Engineer: The target is an alpha-ketoglutarate-dependent dioxygenase AlkB-like domain-containing protein from Rhabditida, possibly one domain of it. The binder is a nanobody.

Target sequence: MKRLRYEKSHWDDAIHLYREREQRKWSPANEIVIQRIRDASFPPDAQHLTYVHILDLHKDGVIKPHIDSIRYCGDVITGVCLLSDAVMRLRHKDRKNELIVDLMLPRRCLYRMGEEGRYEFTHEVLSNEESMFNGQRVEKTRRISIICRDLPHPEHQAEAAAIKMKPIPEAA

Starting nanobody: EVQLVESGGGLVQAGGSLRLSCAASGSLSSALLVGWYRQAPGKQRVVVASINSDGDTYYSNSVKGRFTISRDNAKNTVYLQMNSLKPEDTAVYYCWLLLLRMTEYWGQGTQVTVSS

A model of the two together, with the target as the first chain:
Amino acid sequence: MKRLRYEKSHWDDAIHLYREREQRKWSPANEIVIQRIRDASFPPDAQHLTYVHILDLHKDGVIKPHIDSIRYCGDVITGVCLLSDAVMRLRHKDRKNELIVDLMLPRRCLYRMGEEGRYEFTHEVLSNEESMFNGQRVEKTRRISIICRDLPHPEHQAEAAAIKMKPIPEAA
Amino acid sequence: EVQLVESGGGLVQAGGSLRLSCAASGSLSSALLVGWYRQAPGKQRVVVASINSDGDTYYSNSVKGRFTISRDNAKNTVYLQMNSLKPEDTAVYYCWLLLLRMTEYWGQGTQVTVSS
Repeated sequence: MKRLRYEKSHWDDAIHLYREREQRKWSPANEIVIQRIRDASFPPDAQHLTYVHILDLHKDGVIKPHIDSIRYCGDVITGVCLLSDAVMRLRHKDRKNELIVDLMLPRRCLYRMGEEGRYEFTHEVLSNEESMFNGQRVEKTRRISIICRDLPHPEHQAEAAAIKMKPIPEAA
Repeated sequence: EVQLVESGGGLVQAGGSLRLSCAASGSLSSALLVGWYRQAPGKQRVVVASINSDGDTYYSNSVKGRFTISRDNAKNTVYLQMNSLKPEDTAVYYCWLLLLRMTEYWGQGTQVTVSS
């Protein structure tokens, strides 16, 4: 619904110079792309959050370390990186300076975060100034992410009822 | 920094009413969900009610028909109207929201005490 302007009011310090929206309706061509992302990332019987999160990050924007809500997001988070390369950094929540994994996310890649990576590690997108992978610079410019998530575990689904969940597609 | 500031808690007799308010420092239209949790002494924090950007609501079974959540986007405020209060509604009530990137934010809480 919103036009392409960067959000200046921040709910926290974790993210600056960004635009984001939930997207539920797609052109027929884009529905095919969204379905390919879901098929590649989730089991055929998985239930998905109907919202696809679109995040448009300014070249000077950053995403600080965080873990997605356990109550409102399930085991798998998948993203498609558009426009820019980026380095995603994972840090173990209890050993933040000891267990660190950097992921090179090239433009147009799909990444999948599950299990320990989803629950036990914070994830962040490095600033352009910090953007290094294996000692080599990875230039970050404006970046768009398309993020698909599944439903939370059943014990949390009552809490998530207002998100408007949709039935999963039948396996072919 | 994000701030959620609750008000309207207090002591009330069973059968009475209270209206909780939560003033947000950011736009409520950027939140996927906003709502209220409560924590009774010795118990886990549990959801009471939530409302999404389209105005769809959720109520826990224990409060359906008695509590009403609403929002005022012009004032960046969410409300919980609590009617027909019972002693089991005694708890600290927390304003809460969920952003699109699945980050949760909590208020400091306001005490509601319902005497028999």

How does the starting design sit?

Analyst: Mostly through CDR3, with help from CDR1 and CDR2. Numbering is sequential along each chain, not an antibody scheme. The structures and outcomes we discuss are all computed from models; none is a measurement. In the modelled pose, binder L97 and L99 pack on target W11, while binder W96 and L98 pack on target Y72. Binder L100 lies against the strand around target E20 to E22 and H53. Charges pair up around this greasy core: binder R101 with target D12 and E20, binder E104 with target R71, and binder D54 and D56 with target K164, D54 also reaching R24. In CDR1, binder L32 packs on target Y51 and I163, and L33 on Y72, A162 and I163.

Engineer: Take the triple mutant L32E/R101T/E104V, one swap in CDR1 and two in CDR3. How does it fare?

Analyst: It ranks far lower than the starting design, which stays the running best. The model gives no trustworthy placement for the new side chains, so only the old contacts can be read. L32 packs on target Y51 and I163, R101 bridges target D12 and E20, and E104 bridges target R71. A likely reason is that the mutant puts a charge in a greasy spot and removes two charges that have partners, but the three effects can't be separated.

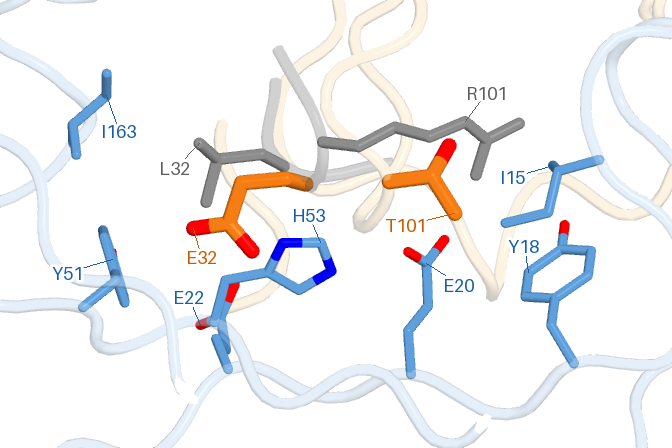
Close-up of L32E and R101T laid onto the earlier design's pose, with old side chains gray, new ones orange and target residues including E20, Y51, H53 and I163 blue. Each close-up shows one of several predicted models, with close polar atoms joined by dashes; only those that persist from model to model count as bonds in the text.

Engineer: Next is D54F/L97W, pairing a CDR2 swap with a CDR3 swap.

Analyst: Predicted binding is weaker, so the starting design remains the running best. D54 had a salt bridge with target R24 and K164, and L97 packed on target W11. The mutant's own contacts are too uncertain to read. Phenylalanine can't replace a negative charge facing basic residues, which may explain part of the drop, though L97W could share the blame.

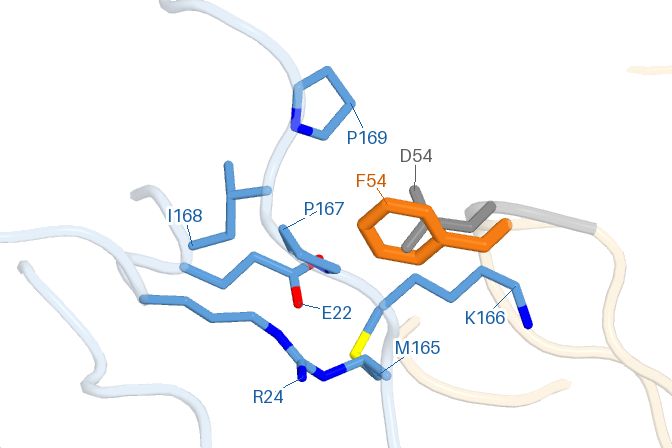
Close-up of D54F, with target residues including R24, M165 and K166.

Engineer: And L28R, alone in CDR1?

Analyst: It is predicted to be harmless, with no real change in rank, and is not carried forward. L28 only grazes target W11, and R28 finds no steady partner on the target. Elsewhere, binder D54 and D56 lose their salt bridges with target K164. The contacts don't show why that costs nothing.

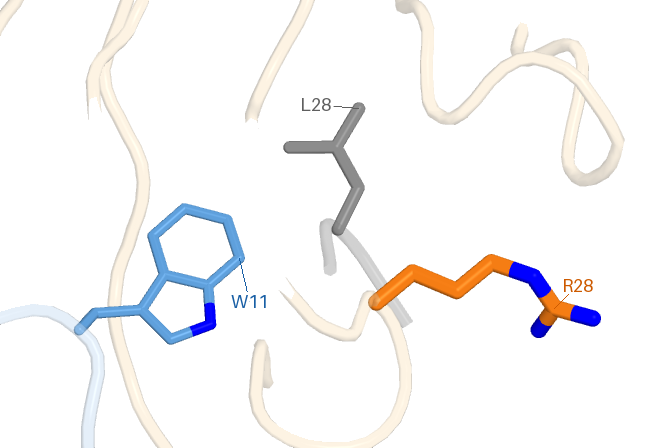
Close-up of L28R beside target W11.

Engineer: Now L33Y/Y58F, in CDR1 and CDR2.

Analyst: This mutant is predicted to impair binding, and the running best stands. L33 packed on target Y72, A162 and I163, and Y58 on target A158. Neither replacement has a dependable modelled position. Tyrosine is bulkier and more polar than leucine, so it may fit this greasy patch poorly, but the pair doesn't show which swap does the harm.

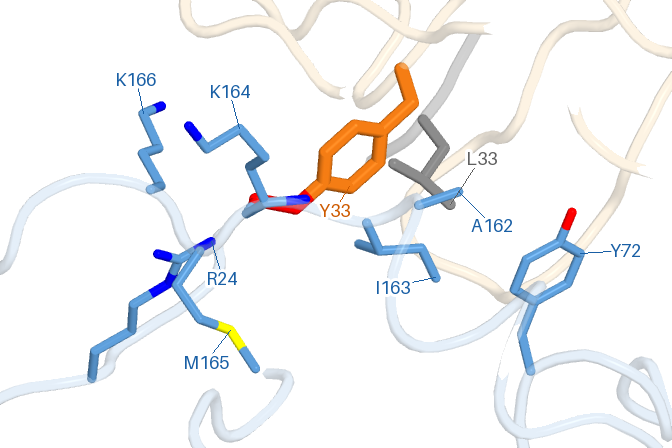
Close-up of L33Y, with target residues including Y72, A162 and I163.

Engineer: What about G26W, at the start of CDR1?

Analyst: No meaningful change is predicted, and the starting design is kept. G26 has almost no contact, whereas W26 packs on target W11, and binder L99 also picks up target H10. The added aromatic surface apparently buys little at this position.

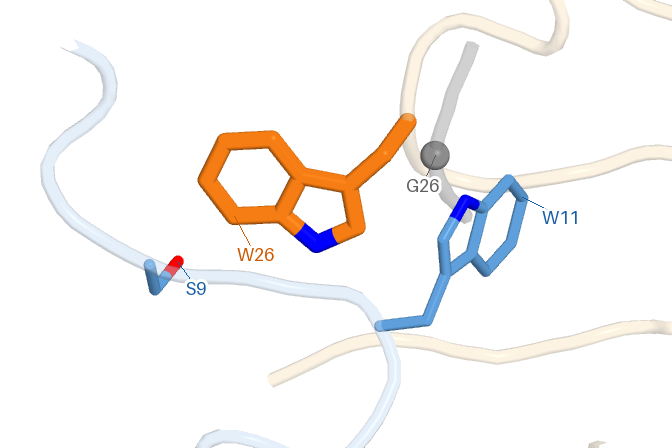
Close-up of G26W, with target residues S9 and W11.

Engineer: L100V trims a CDR3 side chain. Does that matter?

Analyst: Hardly, by the predictions: it ranks level with the running best and isn't adopted. V100 still packs on target E20, E22 and H53, but loses R21 and the backbone H-bond to R149. Binder D54 also loses its salt bridge with target K164. Valine is smaller but still greasy, which may be why the swap is tolerated.

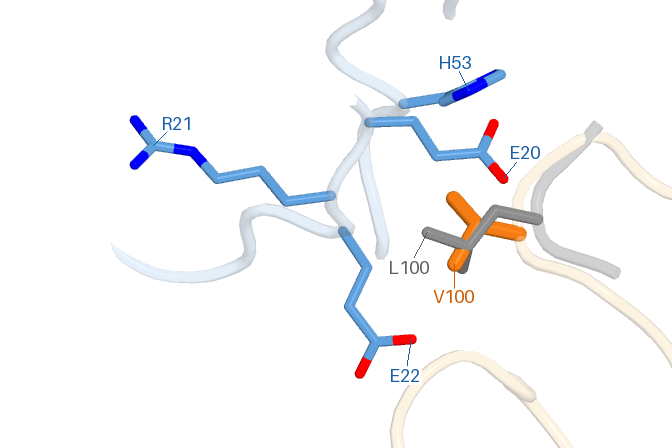
Close-up of L100V, with target residues E20, R21, E22 and H53.

Engineer: Then the triple L33Y/L98Y/L100T, one swap in CDR1 and two in CDR3.

Analyst: It is predicted to destabilize the complex badly, so nothing carries over. The original leucines cover target Y72, A162 and I163 from position 33, Y72 from 98, and the E20 to E22 strand and H53 from 100. The model can't place their replacements reliably. All three swaps add polarity to greasy positions, a plausible common cause, but no single one can be singled out.

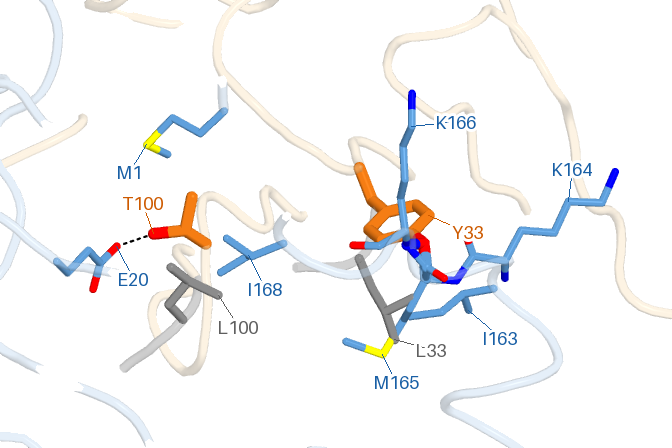
Close-up of L33Y and L100T, with target residues including E20, I163, K164 and K166.

Engineer: Back to position 32 in CDR1, this time with L32F alone.

Analyst: It ranks far higher and becomes the running best. F32 keeps the same partners as L32, target Y51 and I163. Its larger aromatic ring probably covers them more fully. Nearby contacts shift too: binder Y37 trades an H-bond to target R71 for one to E159, V47 moves from E159 to A158, and Y58 gains A162, while L33 loses I163. Because this is a single swap, the predicted gain belongs to it in this background.

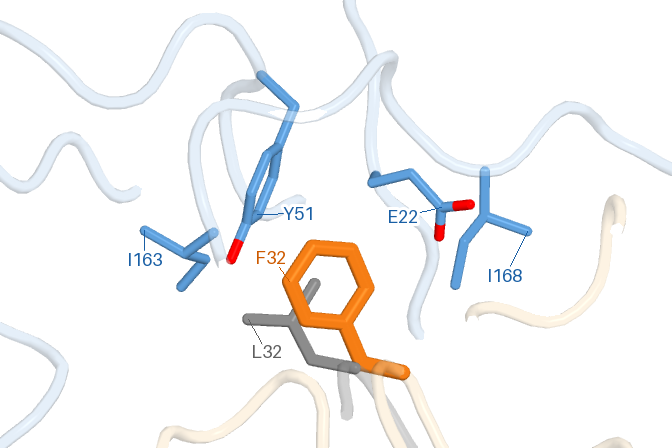
Close-up of L32F, with target residues E22, Y51, I163 and I168.

Engineer: With F32 in place, try R101S in CDR3.

Analyst: It is predicted to be harmful, so R101 stays. R101 bridges target D12 and E20, packs on I15 and H-bonds to Y18. S101 keeps none of that and makes only a backbone H-bond to target R149. Losing a positive charge that faces two acids is the likely cost.

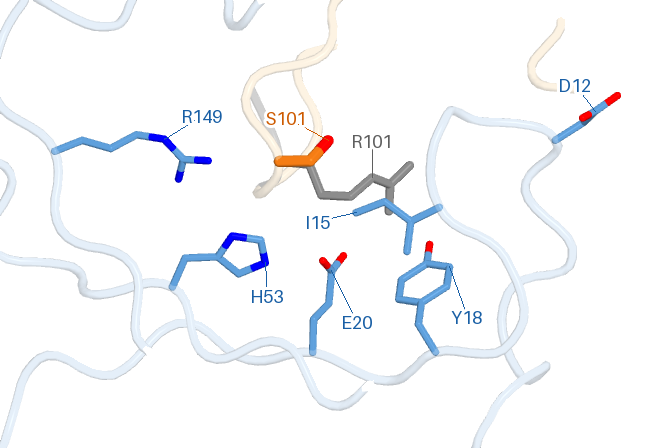
Close-up of R101S, with target residues including D12, I15, E20 and R149.

Engineer: What if R101S comes with two neighbours, as R101S/M102F/T103I?

Analyst: Now the mutant ranks higher, and all three swaps carry forward. S101 still makes only glancing contact, and binder Y105 loses target D12. But F102 keeps M102's contacts and adds target L49, while I103, where T103 did little, packs on target H66. The extra greasy surface may outweigh the lost charge. Since R101S alone is harmful, the gain depends on its companions, though we can't tell which one.

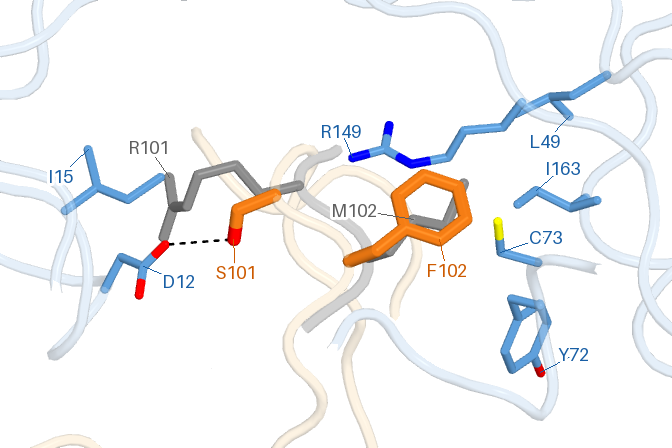
Close-up of R101S and M102F, with target residues including D12, L49, Y72 and I163.

Engineer: Next is W96I/F102M, which returns position 102 to its starting residue.

Analyst: Predicted binding is stronger again, and this double mutant is the new running best. Oddly, the swapped residues touch less: I96 only brushes target Y72, where W96 packed, and M102 gives up target L49 and I163 while keeping D68, Y72, C73, R149 and its backbone H-bond with S69. Elsewhere, binder S101 gains an H-bond to target E20, and D54 a salt bridge with R24. Smaller side chains may let the loop settle better, but the contacts don't prove it or divide the credit.

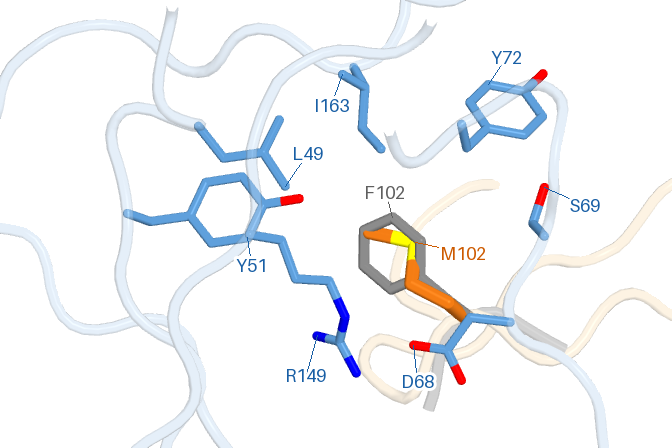
Close-up of F102M, with target residues including L49, D68, S69 and Y72.

Engineer: S50E/S53Y changes two small CDR2 residues. What happens?

Analyst: It ranks lower, so both serines remain. Yet the new side chains make more contacts: E50 H-bonds to target Y72 and packs on it and I163, and Y53 H-bonds to target E22 and R24. Meanwhile S27 loses its backbone H-bond to target W11, F32 loses I163 and L33 loses A162. The added bulk may disturb those CDR1 contacts, a cost the new ones don't repay.

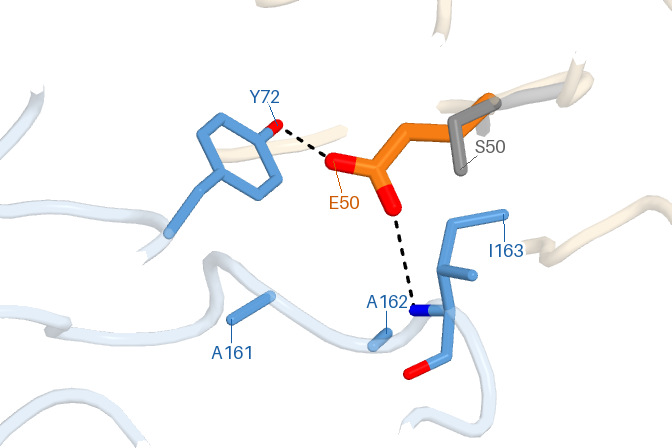
Close-up of S50E, with target residues Y72, A161, A162 and I163.

Engineer: And L99R/L100I in CDR3?

Analyst: The prediction is a tie, and the running best is unchanged. R99 still packs on target W11 and adds a salt bridge with E20 and an H-bond to Y18. I100 keeps E20, E22 and H53 but drops R21, Y51 and the backbone H-bond to E20. Binder D56 also loses its salt bridge with target K166. Gains and losses may simply cancel.

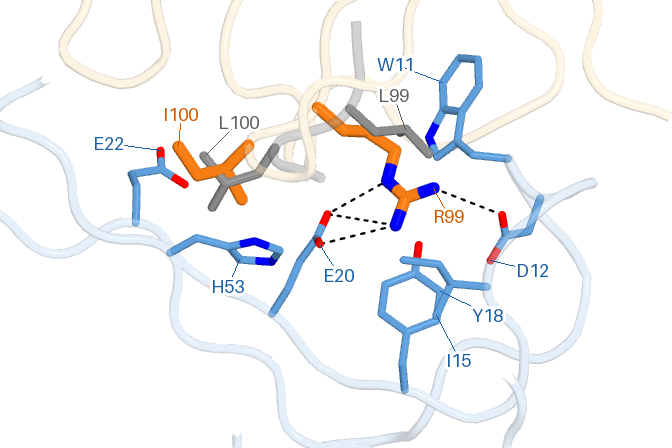
Close-up of L99R and L100I, with target residues including W11, Y18, E20 and H53.

Engineer: Consider G26F/S50N/S101K, spread over all three CDRs.

Analyst: This one is predicted to be strongly harmful, and none of it is kept. G26 and S50 touch the target only lightly, while S101 H-bonds to target E20. No replacement has a clear modelled contact. Lysine's charge should suit E20, so charge alone doesn't explain the fall, and the contacts leave the cause open.

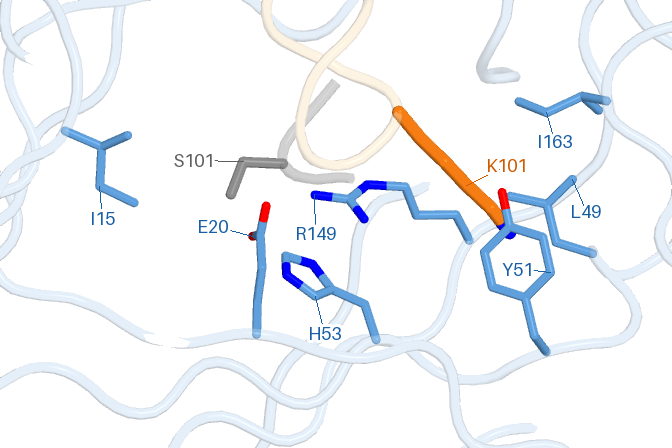
Close-up of S101K laid onto the earlier design's pose, with target residues including E20, Y51, H53 and R149.

Engineer: Finally, F32L/D56V, which puts leucine back at position 32.

Analyst: It ranks about level, so F32 and D56 stay. L32 keeps target Y51 but loses I163 and M165. V56 still packs on target K166 without the salt bridge, while binder D54 gains packing on K166 and a side-chain H-bond to its backbone. That new contact may offset some of the loss.

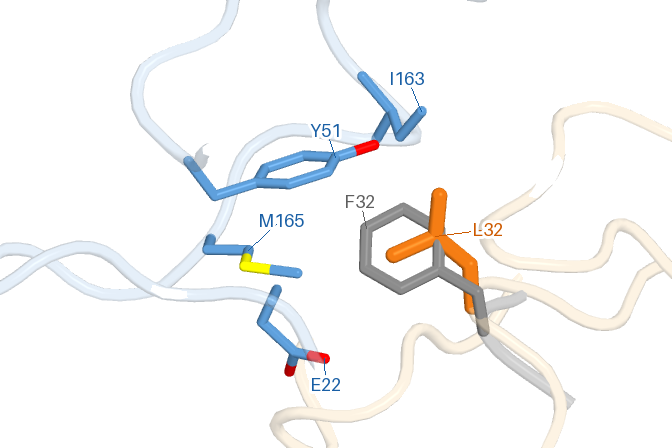
Close-up of F32L, with target residues E22, Y51, I163 and M165.

Engineer: So which design comes out on top?

Analyst: The W96I/F102M mutant. Against the start it carries L32F, W96I, R101S and T103I, with M102 as it began, and it is predicted to bind far more strongly.

Final nanobody: EVQLVESGGGLVQAGGSLRLSCAASGSLSSAFLVGWYRQAPGKQRVVVASINSDGDTYYSNSVKGRFTISRDNAKNTVYLQMNSLKPEDTAVYYCILLLLSMIEYWGQGTQVTVSS

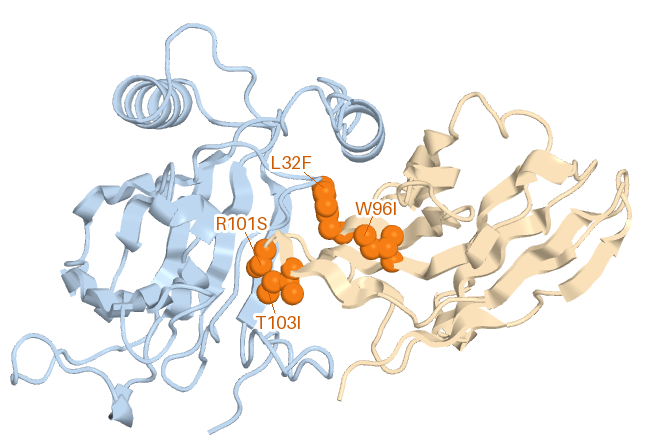
The whole final complex, with the target pale blue, the binder pale orange and the side chains that differ from the start shown as orange spheres.

Engineer: What does this target want from a binder?

Analyst: The predictions favor a greasy centre with matched charges around it. Position 32 should be hydrophobic: phenylalanine gives a large gain over leucine early on, though the later tie with D56V shows that its advantage may depend on context. Leucine looks the safer choice at 33, since both mutants with tyrosine there rank lower, always alongside other swaps. Position 100 accepts leucine, valine or isoleucine against the E20 strand, while threonine appears only in a failed triple.

At 102, methionine or phenylalanine can serve, and isoleucine at 103 belongs to the improved designs. Position 101 depends on its neighbours: arginine beats serine until 102 and 103 change with it. Acids at 54 and 104 suit target R24 and R71, and the mutants that remove them do worse, though never as single swaps. The acid at 56 seems less critical.

Avoid crowding 50 and 53, where more contacts come with weaker predicted binding. Positions 26 and 28 offer little: a lone W26 or R28 changes almost nothing. Above all, a longer contact list doesn't guarantee a better predicted binder.